Scientist: A lysine in a loop of urease accessory protein UreE, from Pseudomonadota, sits ringed by side chains of a 63-residue minibinder.

The target sequence is: MLTISKLIPQGQGLAPVLLRRASTMELDWDVRQKSRFEATDSAGRQLGVFLPRGTVVRGGDVLVAEDGSLVKVDAAPQPVLRITPCSSHGTAFDLTRAAYHLGNRHVPIELKPDHLKIEPDHVLADMLRAMHLTVLAVNEPFEPENGAYATGGHAHDHDGEPEHVHGPGCQHAH

The starting binder is: QLLPNPDYSPEERQFVELAEDLERRYRARNANPEFYDPDDYERFLRKQRNIMDWFLDYRRAQQ

Predicted complex (target, then binder):
Amino acid sequence: MLTISKLIPQGQGLAPVLLRRASTMELDWDVRQKSRFEATDSAGRQLGVFLPRGTVVRGGDVLVAEDGSLVKVDAAPQPVLRITPCSSHGTAFDLTRAAYHLGNRHVPIELKPDHLKIEPDHVLADMLRAMHLTVLAVNEPFEPENGAYATGGHAHDHDGEPEHVHGPGCQHAH
Amino acid sequence: QLLPNPDYSPEERQFVELAEDLERRYRARNANPEFYDPDDYERFLRKQRNIMDWFLDYRRAQQ
């Protein structure tokens, strides 16, 4: 099994000809939120990915295999709820209010000026429709925002008396 | 974790379905021990607690 331990964010600094030669790997958010996983590339190779802890893989990122070959990550289309303001009376502030309430529920949210996306959730869909938002089930890429203290860094807060043994994941910051 | 209960309303059962789907997807992506991710385990536990907390809030609002 060929291994990958390097990620080049958005292929930054790579010549376009190298990107054209790269194989591809389609991954959904379930896998891309992990720093270790196995997957098959477009060349049919089974790859083992072992990135530094806290690394999240995004569509457009380039993985570097141990043989020097490049693999471009595509965010696989997946079931999501697309949330937009009501076409007749909605405003951009409706999305701001929705993001506030979704944040209180600790759900991953893709934030864009004209829409939000969340993973399928009947309870949240009902809440959002009661707030007069348009909620559509679609099959699209999902790129949720990082947590606030993860921006620009990968440190996790380990405070708050969790029982951590060597090897468990990070605890929530609160 | 929420357990199925025949006395739950259809609305309450949706919380159980969310918790079951969350666990199913977590186990699928961590089934191979060579690719076990302890950070993903902690994310799973946090999401599980969030669903439980919302379920309890929902039930209290129905009183």

How do they fit together?

Colleague: Every structure and binding change here is computed by a prediction model, not measured. That lysine, target K34, meets the binder's two helices and the loop between them. The binder's loop also lies against the target's strands, while its helices reach across to target R105 and V123.

Scientist: Binder D39, in helix 2, forms a salt bridge with target R53. What does D39->W do?

Colleague: The design comes out about level in the prediction, so the start remains the running best. W39 gives up the bridge and rests against target G54, while binder D37 gains a hydrogen bond to target S35. These contacts may offset the lost charge pair.

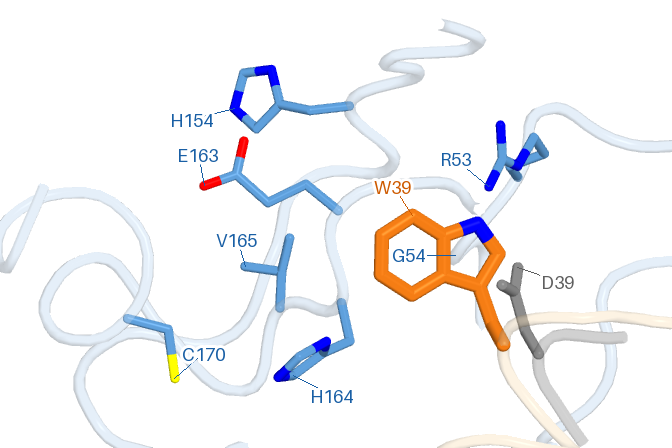
D39->W near target R53 and G54, with the old side chain gray, the new one orange and target residues blue. In every panel, a dashed line is a polar contact in that particular model; the text follows the consensus of the predictions, so the two can differ.

Scientist: Also in helix 2, D40 touches target K34 and N50 touches target H106. How about D40->Q/N50->Q?

Colleague: That design is far less likely to bind, by the model, and is dropped. It has no reliable placement on the target. Removing a negative charge beside the lysine could matter, but the two edits cannot be separated here.

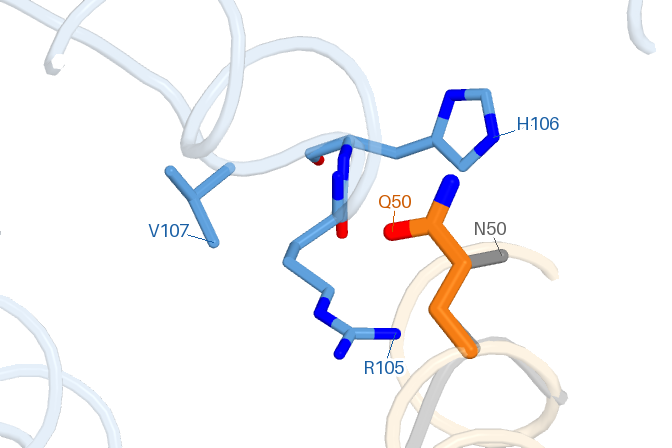
N50->Q overlaid on the earlier pose, near target R105, H106 and V107.

Scientist: Binder E11, in helix 1, has no lasting contact with the target. What happens with E11->I?

Colleague: It comes out ahead in the prediction and becomes the running best. I11 has no consistent partner either, so the contacts don't explain the gain.

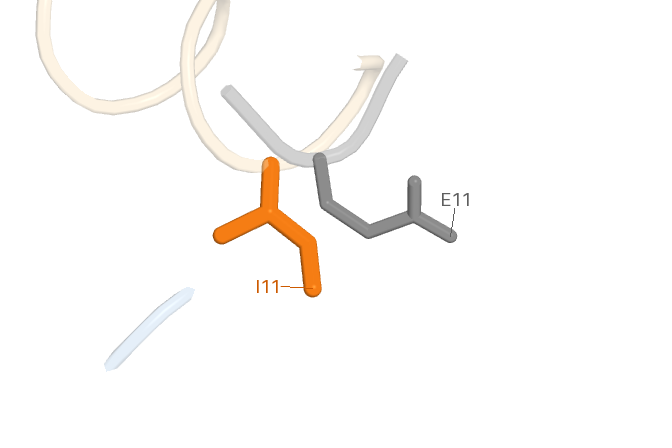
E11->I, with no target residue close enough to draw.

Scientist: In the binder's loop, F35 nestles among target M1, R36, F37, E38, G48 and F50, with a backbone hydrogen bond to K34. Binder D37 touches target K34 and bonds to the S35 backbone. What about F35->W/D37->Y?

Colleague: It is expected to be a much weaker binder, and neither edit is kept. The model cannot settle on a pose. Two larger rings may crowd a closely fitted loop, though either edit alone could be responsible.

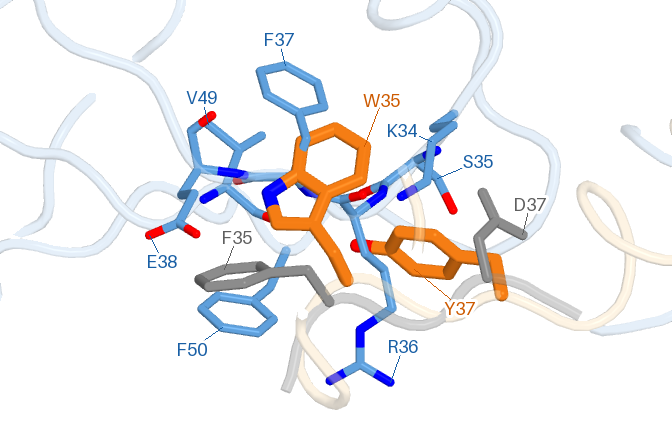
F35->W/D37->Y overlaid on the earlier pose, beside target K34 through E38 and F50.

Scientist: Binder R25, in helix 1, makes salt bridges with target D30 and E119. How does R25->N fare?

Colleague: It falls far behind in the prediction, so R25 stays. N25 holds onto nothing, although binder K47 picks up a bridge to target D30. A short, neutral amide probably lacks both the reach and the charge this acidic patch calls for.

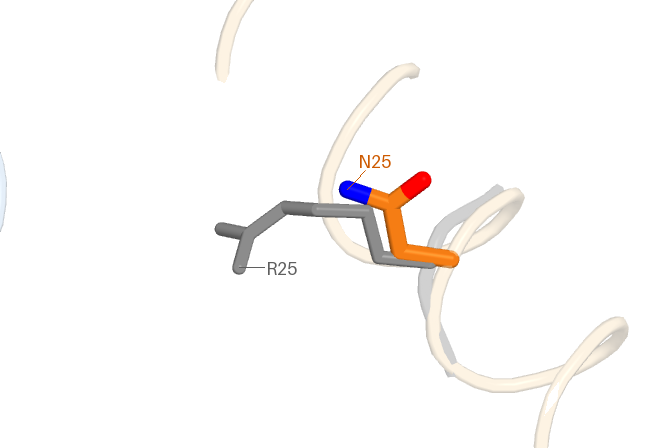
R25->N, with the old binder laid onto the new pose and no target residue near enough to draw.

Scientist: Binder W54, in helix 2, lies against target R105, V123 and L124. And W54->R?

Colleague: This design is more likely to bind, by the model, and becomes the running best, carrying I11 and R54. The arginine still touches target L124 and forms a salt bridge with D121. The pose shifts, and binder N50 trades its contact with target H106 for a hydrogen bond to the R105 backbone. Arginine may suit this mixed surface because its stem can pack while its tip pairs with an acid.

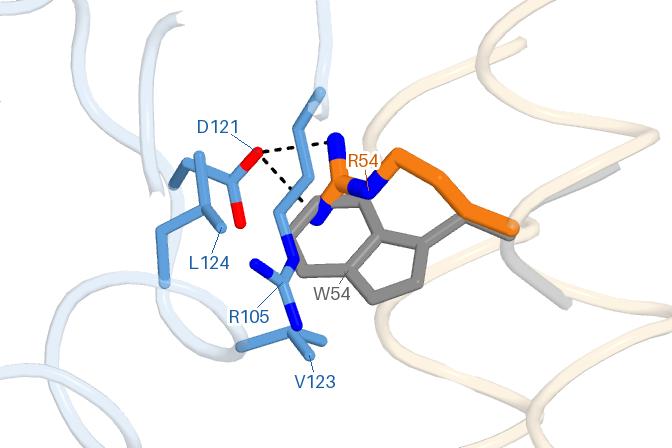
W54->R among target R105, D121, V123 and L124.

Scientist: Binder K47, in helix 2, now pairs with target E119. What does K47->R give?

Colleague: It is about as likely to bind, by the model, so the running best stands. R47 keeps the salt bridge and adds contact with target P108. The pose moves, and binder N50 returns to target H106, losing its backbone bond to R105. The gain and loss may cancel.

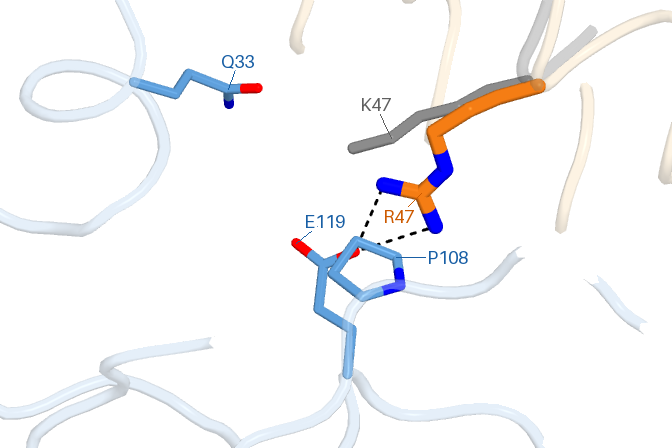
K47->R near target Q33, P108 and E119.

Scientist: Binder N30, in helix 1, hydrogen bonds to target K34, and binder F35 sits against the target's strands. What about N30->Q/F35->I?

Colleague: It comes out far behind in the prediction and is set aside. No dependable pose emerges. A branched isoleucine may fail to cover the surface that the flat ring does, but the longer amide at position 30 could also contribute.

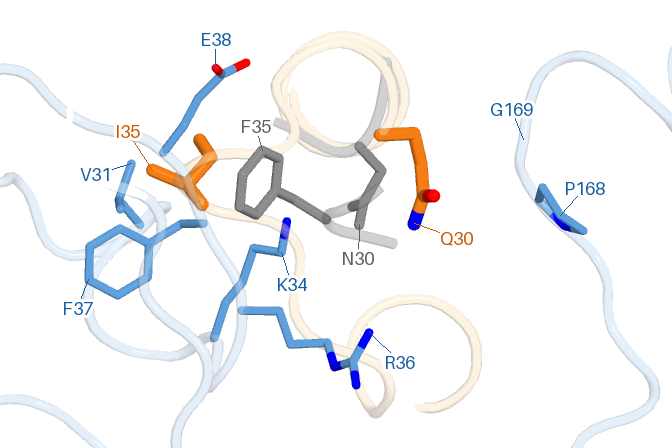
N30->Q/F35->I overlaid on the earlier pose, near target K34, R36, F37 and E38.

Scientist: In the running best, I11 just grazes target V123. How does I11->Q do?

Colleague: It is expected to bind about equally well, and I11 stays. Q11 brushes the same valine just as lightly, which suggests that this edge position doesn't need a hydrophobic side chain.

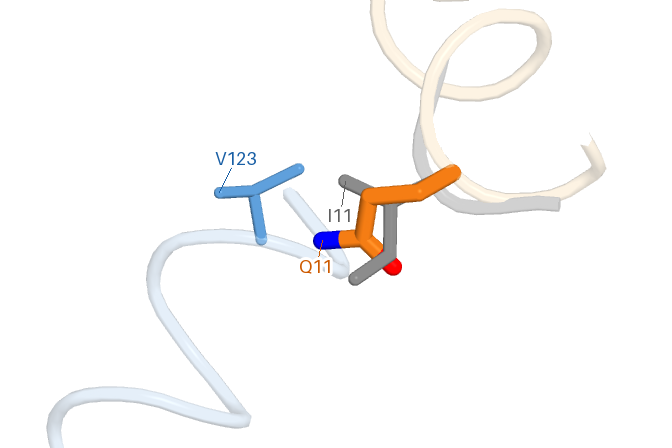
I11->Q beside target V123.

Scientist: Binder E42, in helix 2, has no regular partner on the target. What follows from E42->K?

Colleague: The design is much less likely to bind, by the model, so E42 is retained. K42 finds no partner either, but the pose shifts. Binder Q14 loses its packing against target V123, binder R25 its packing against target D30, and binder N50 its bond to the target R105 backbone. The charge reversal may act indirectly, since no contact at position 42 explains it.

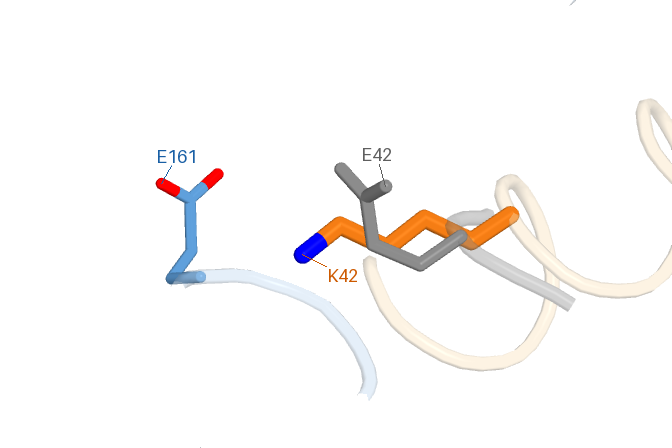
E42->K near target E161.

Scientist: Back to binder D39 and its salt bridge with target R53. What about D39->Q?

Colleague: It is expected to be a far weaker binder and isn't kept. Q39 touches target R53 without the charge pairing and bonds to the G54 backbone. The binder shifts, its R25 losing the bridge to target E119 and packing against D30, and its Q14 leaving target V123. Tryptophan is tolerated here in the starting design, so the cost may lie in that wider disturbance more than in the lost R53 bridge alone.

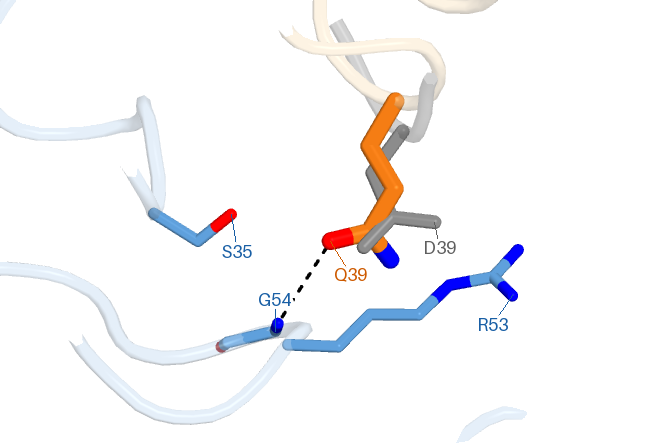
D39->Q near target S35, R53 and G54.

Scientist: Binder I11 skims target V123, and binder K47 bridges to target E119. How does I11->E/K47->R turn out?

Colleague: It is expected to be a stronger binder and becomes the running best, with E11, R47 and R54. E11 makes no persistent contact, while R47 keeps the bridge and leans on target P108. K47->R alone makes little difference, and leaving glutamate at position 11 helps in the starting design, so the benefit seems to depend on the combination. The contacts don't show why.

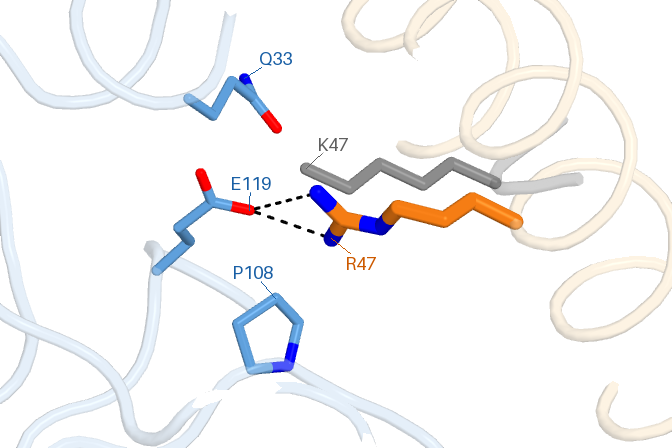
K47->R with target Q33, P108 and E119.

Scientist: Binder N50, in helix 2, now rests on target H106. What does N50->I change?

Colleague: The prediction puts it roughly even with the running best, which keeps N50. I50 rests on the same histidine, so this contact apparently accepts either a polar or a nonpolar side chain of that size.

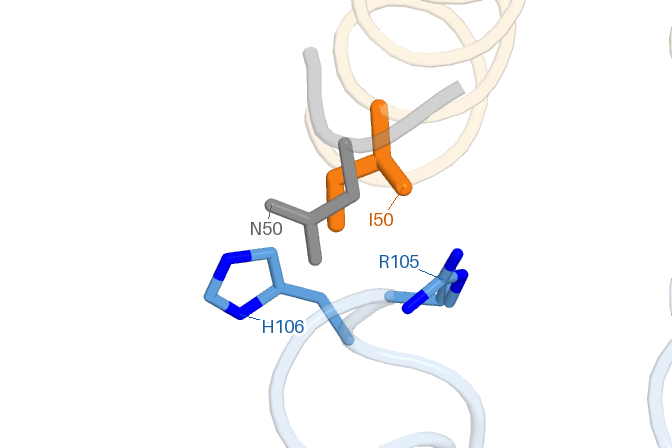
N50->I beside target R105 and H106.

Scientist: Binder Y41, in helix 2, makes no sustained contact with the target. And Y41->I?

Colleague: It is neither clearly more nor less likely to bind, by the model, and Y41 stays. I41 doesn't engage the target either, so the ring probably adds little to the interface.

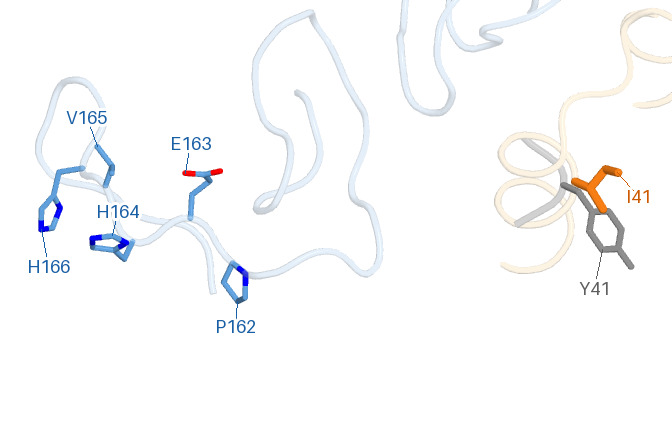
Y41->I near target P162 through H166.

Scientist: What about F35->L alone, replacing the binder's loop ring that lies among target M1, R36, F37, E38, G48 and F50?

Colleague: It lands far behind in the prediction, so F35 remains. The binder adopts a different pose, in which L35 has no stable contact. This design isolates the position and suggests that being hydrophobic is not enough. The size and flatness of phenylalanine likely matter, which also fits the paired designs containing tryptophan or isoleucine here.

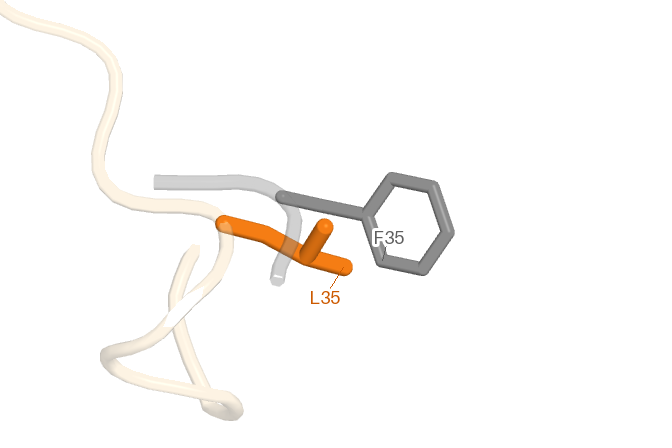
F35->L, with the old binder laid onto the new pose and no target residue within drawing range.

Scientist: Binder R54 now touches target R105 and L124 and bridges to D121. What does R54->K do?

Colleague: That design is far less likely to bind, by the model, and is dropped. K54 keeps the bridge but loses the packing. As the pose shifts, binder R47 leaves target P108 and binder F15 meets target H122. A positive charge alone seems insufficient, perhaps because lysine lacks arginine's broad, flat tip.

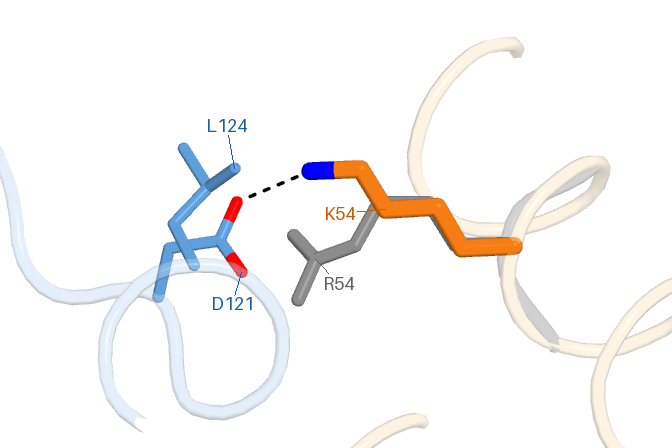
R54->K near target D121 and L124, with the old binder laid onto the new pose.

Scientist: And R54->N, starting from those same contacts with target R105, D121 and L124?

Colleague: It comes out about level in the prediction, so R54 stays. N54 lies against target R105 and hydrogen bonds to its backbone, while binder Q14 gains a hydrogen bond to target H122. The salt bridge therefore looks replaceable. Across tryptophan, arginine, lysine and asparagine, the position seems to favor packing combined with a polar bond over either one alone.

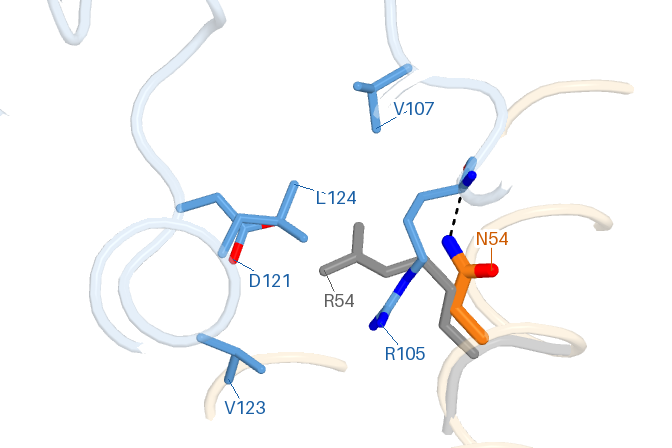
R54->N among target R105, V107, D121, V123 and L124.

Scientist: Which design ranks highest overall?

Colleague: The one that differs from the start by K47->R/W54->R, with position 11 back at glutamate. It comes out far ahead of the start in the prediction, and its interface is modelled with confidence.

Its sequence is: QLLPNPDYSPEERQFVELAEDLERRYRARNANPEFYDPDDYERFLRRQRNIMDRFLDYRRAQQ

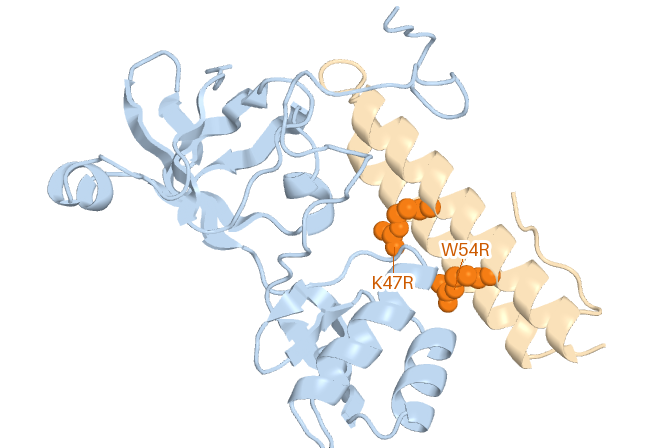
The whole final complex, with the target pale blue, the binder pale orange and the side chains from K47->R/W54->R as orange spheres.

Scientist: So what does this target want from a binder?

Colleague: The predictions favor a phenylalanine at binder position 35, seated against the target's strands. Around it, binder R29, N30, D37 and D40 surround target K34, though none is tested alone. They also favor long, positive side chains facing the target's acids: binder R25 toward D30 and E119, and binder R47 toward E119. Binder position 54 does best when it both packs and makes a polar bond, as arginine or asparagine can. Aspartate suits binder position 39, opposite target R53, while positions 41 and 50 accept isoleucine and position 11 depends on context.

The predictions argue against replacing binder F35, shortening R25 to asparagine, or putting glutamine at 39 or lysine at 42 or 54. Even a conservative edit, or one with no direct target contact, can move the modelled pose and cost contacts elsewhere.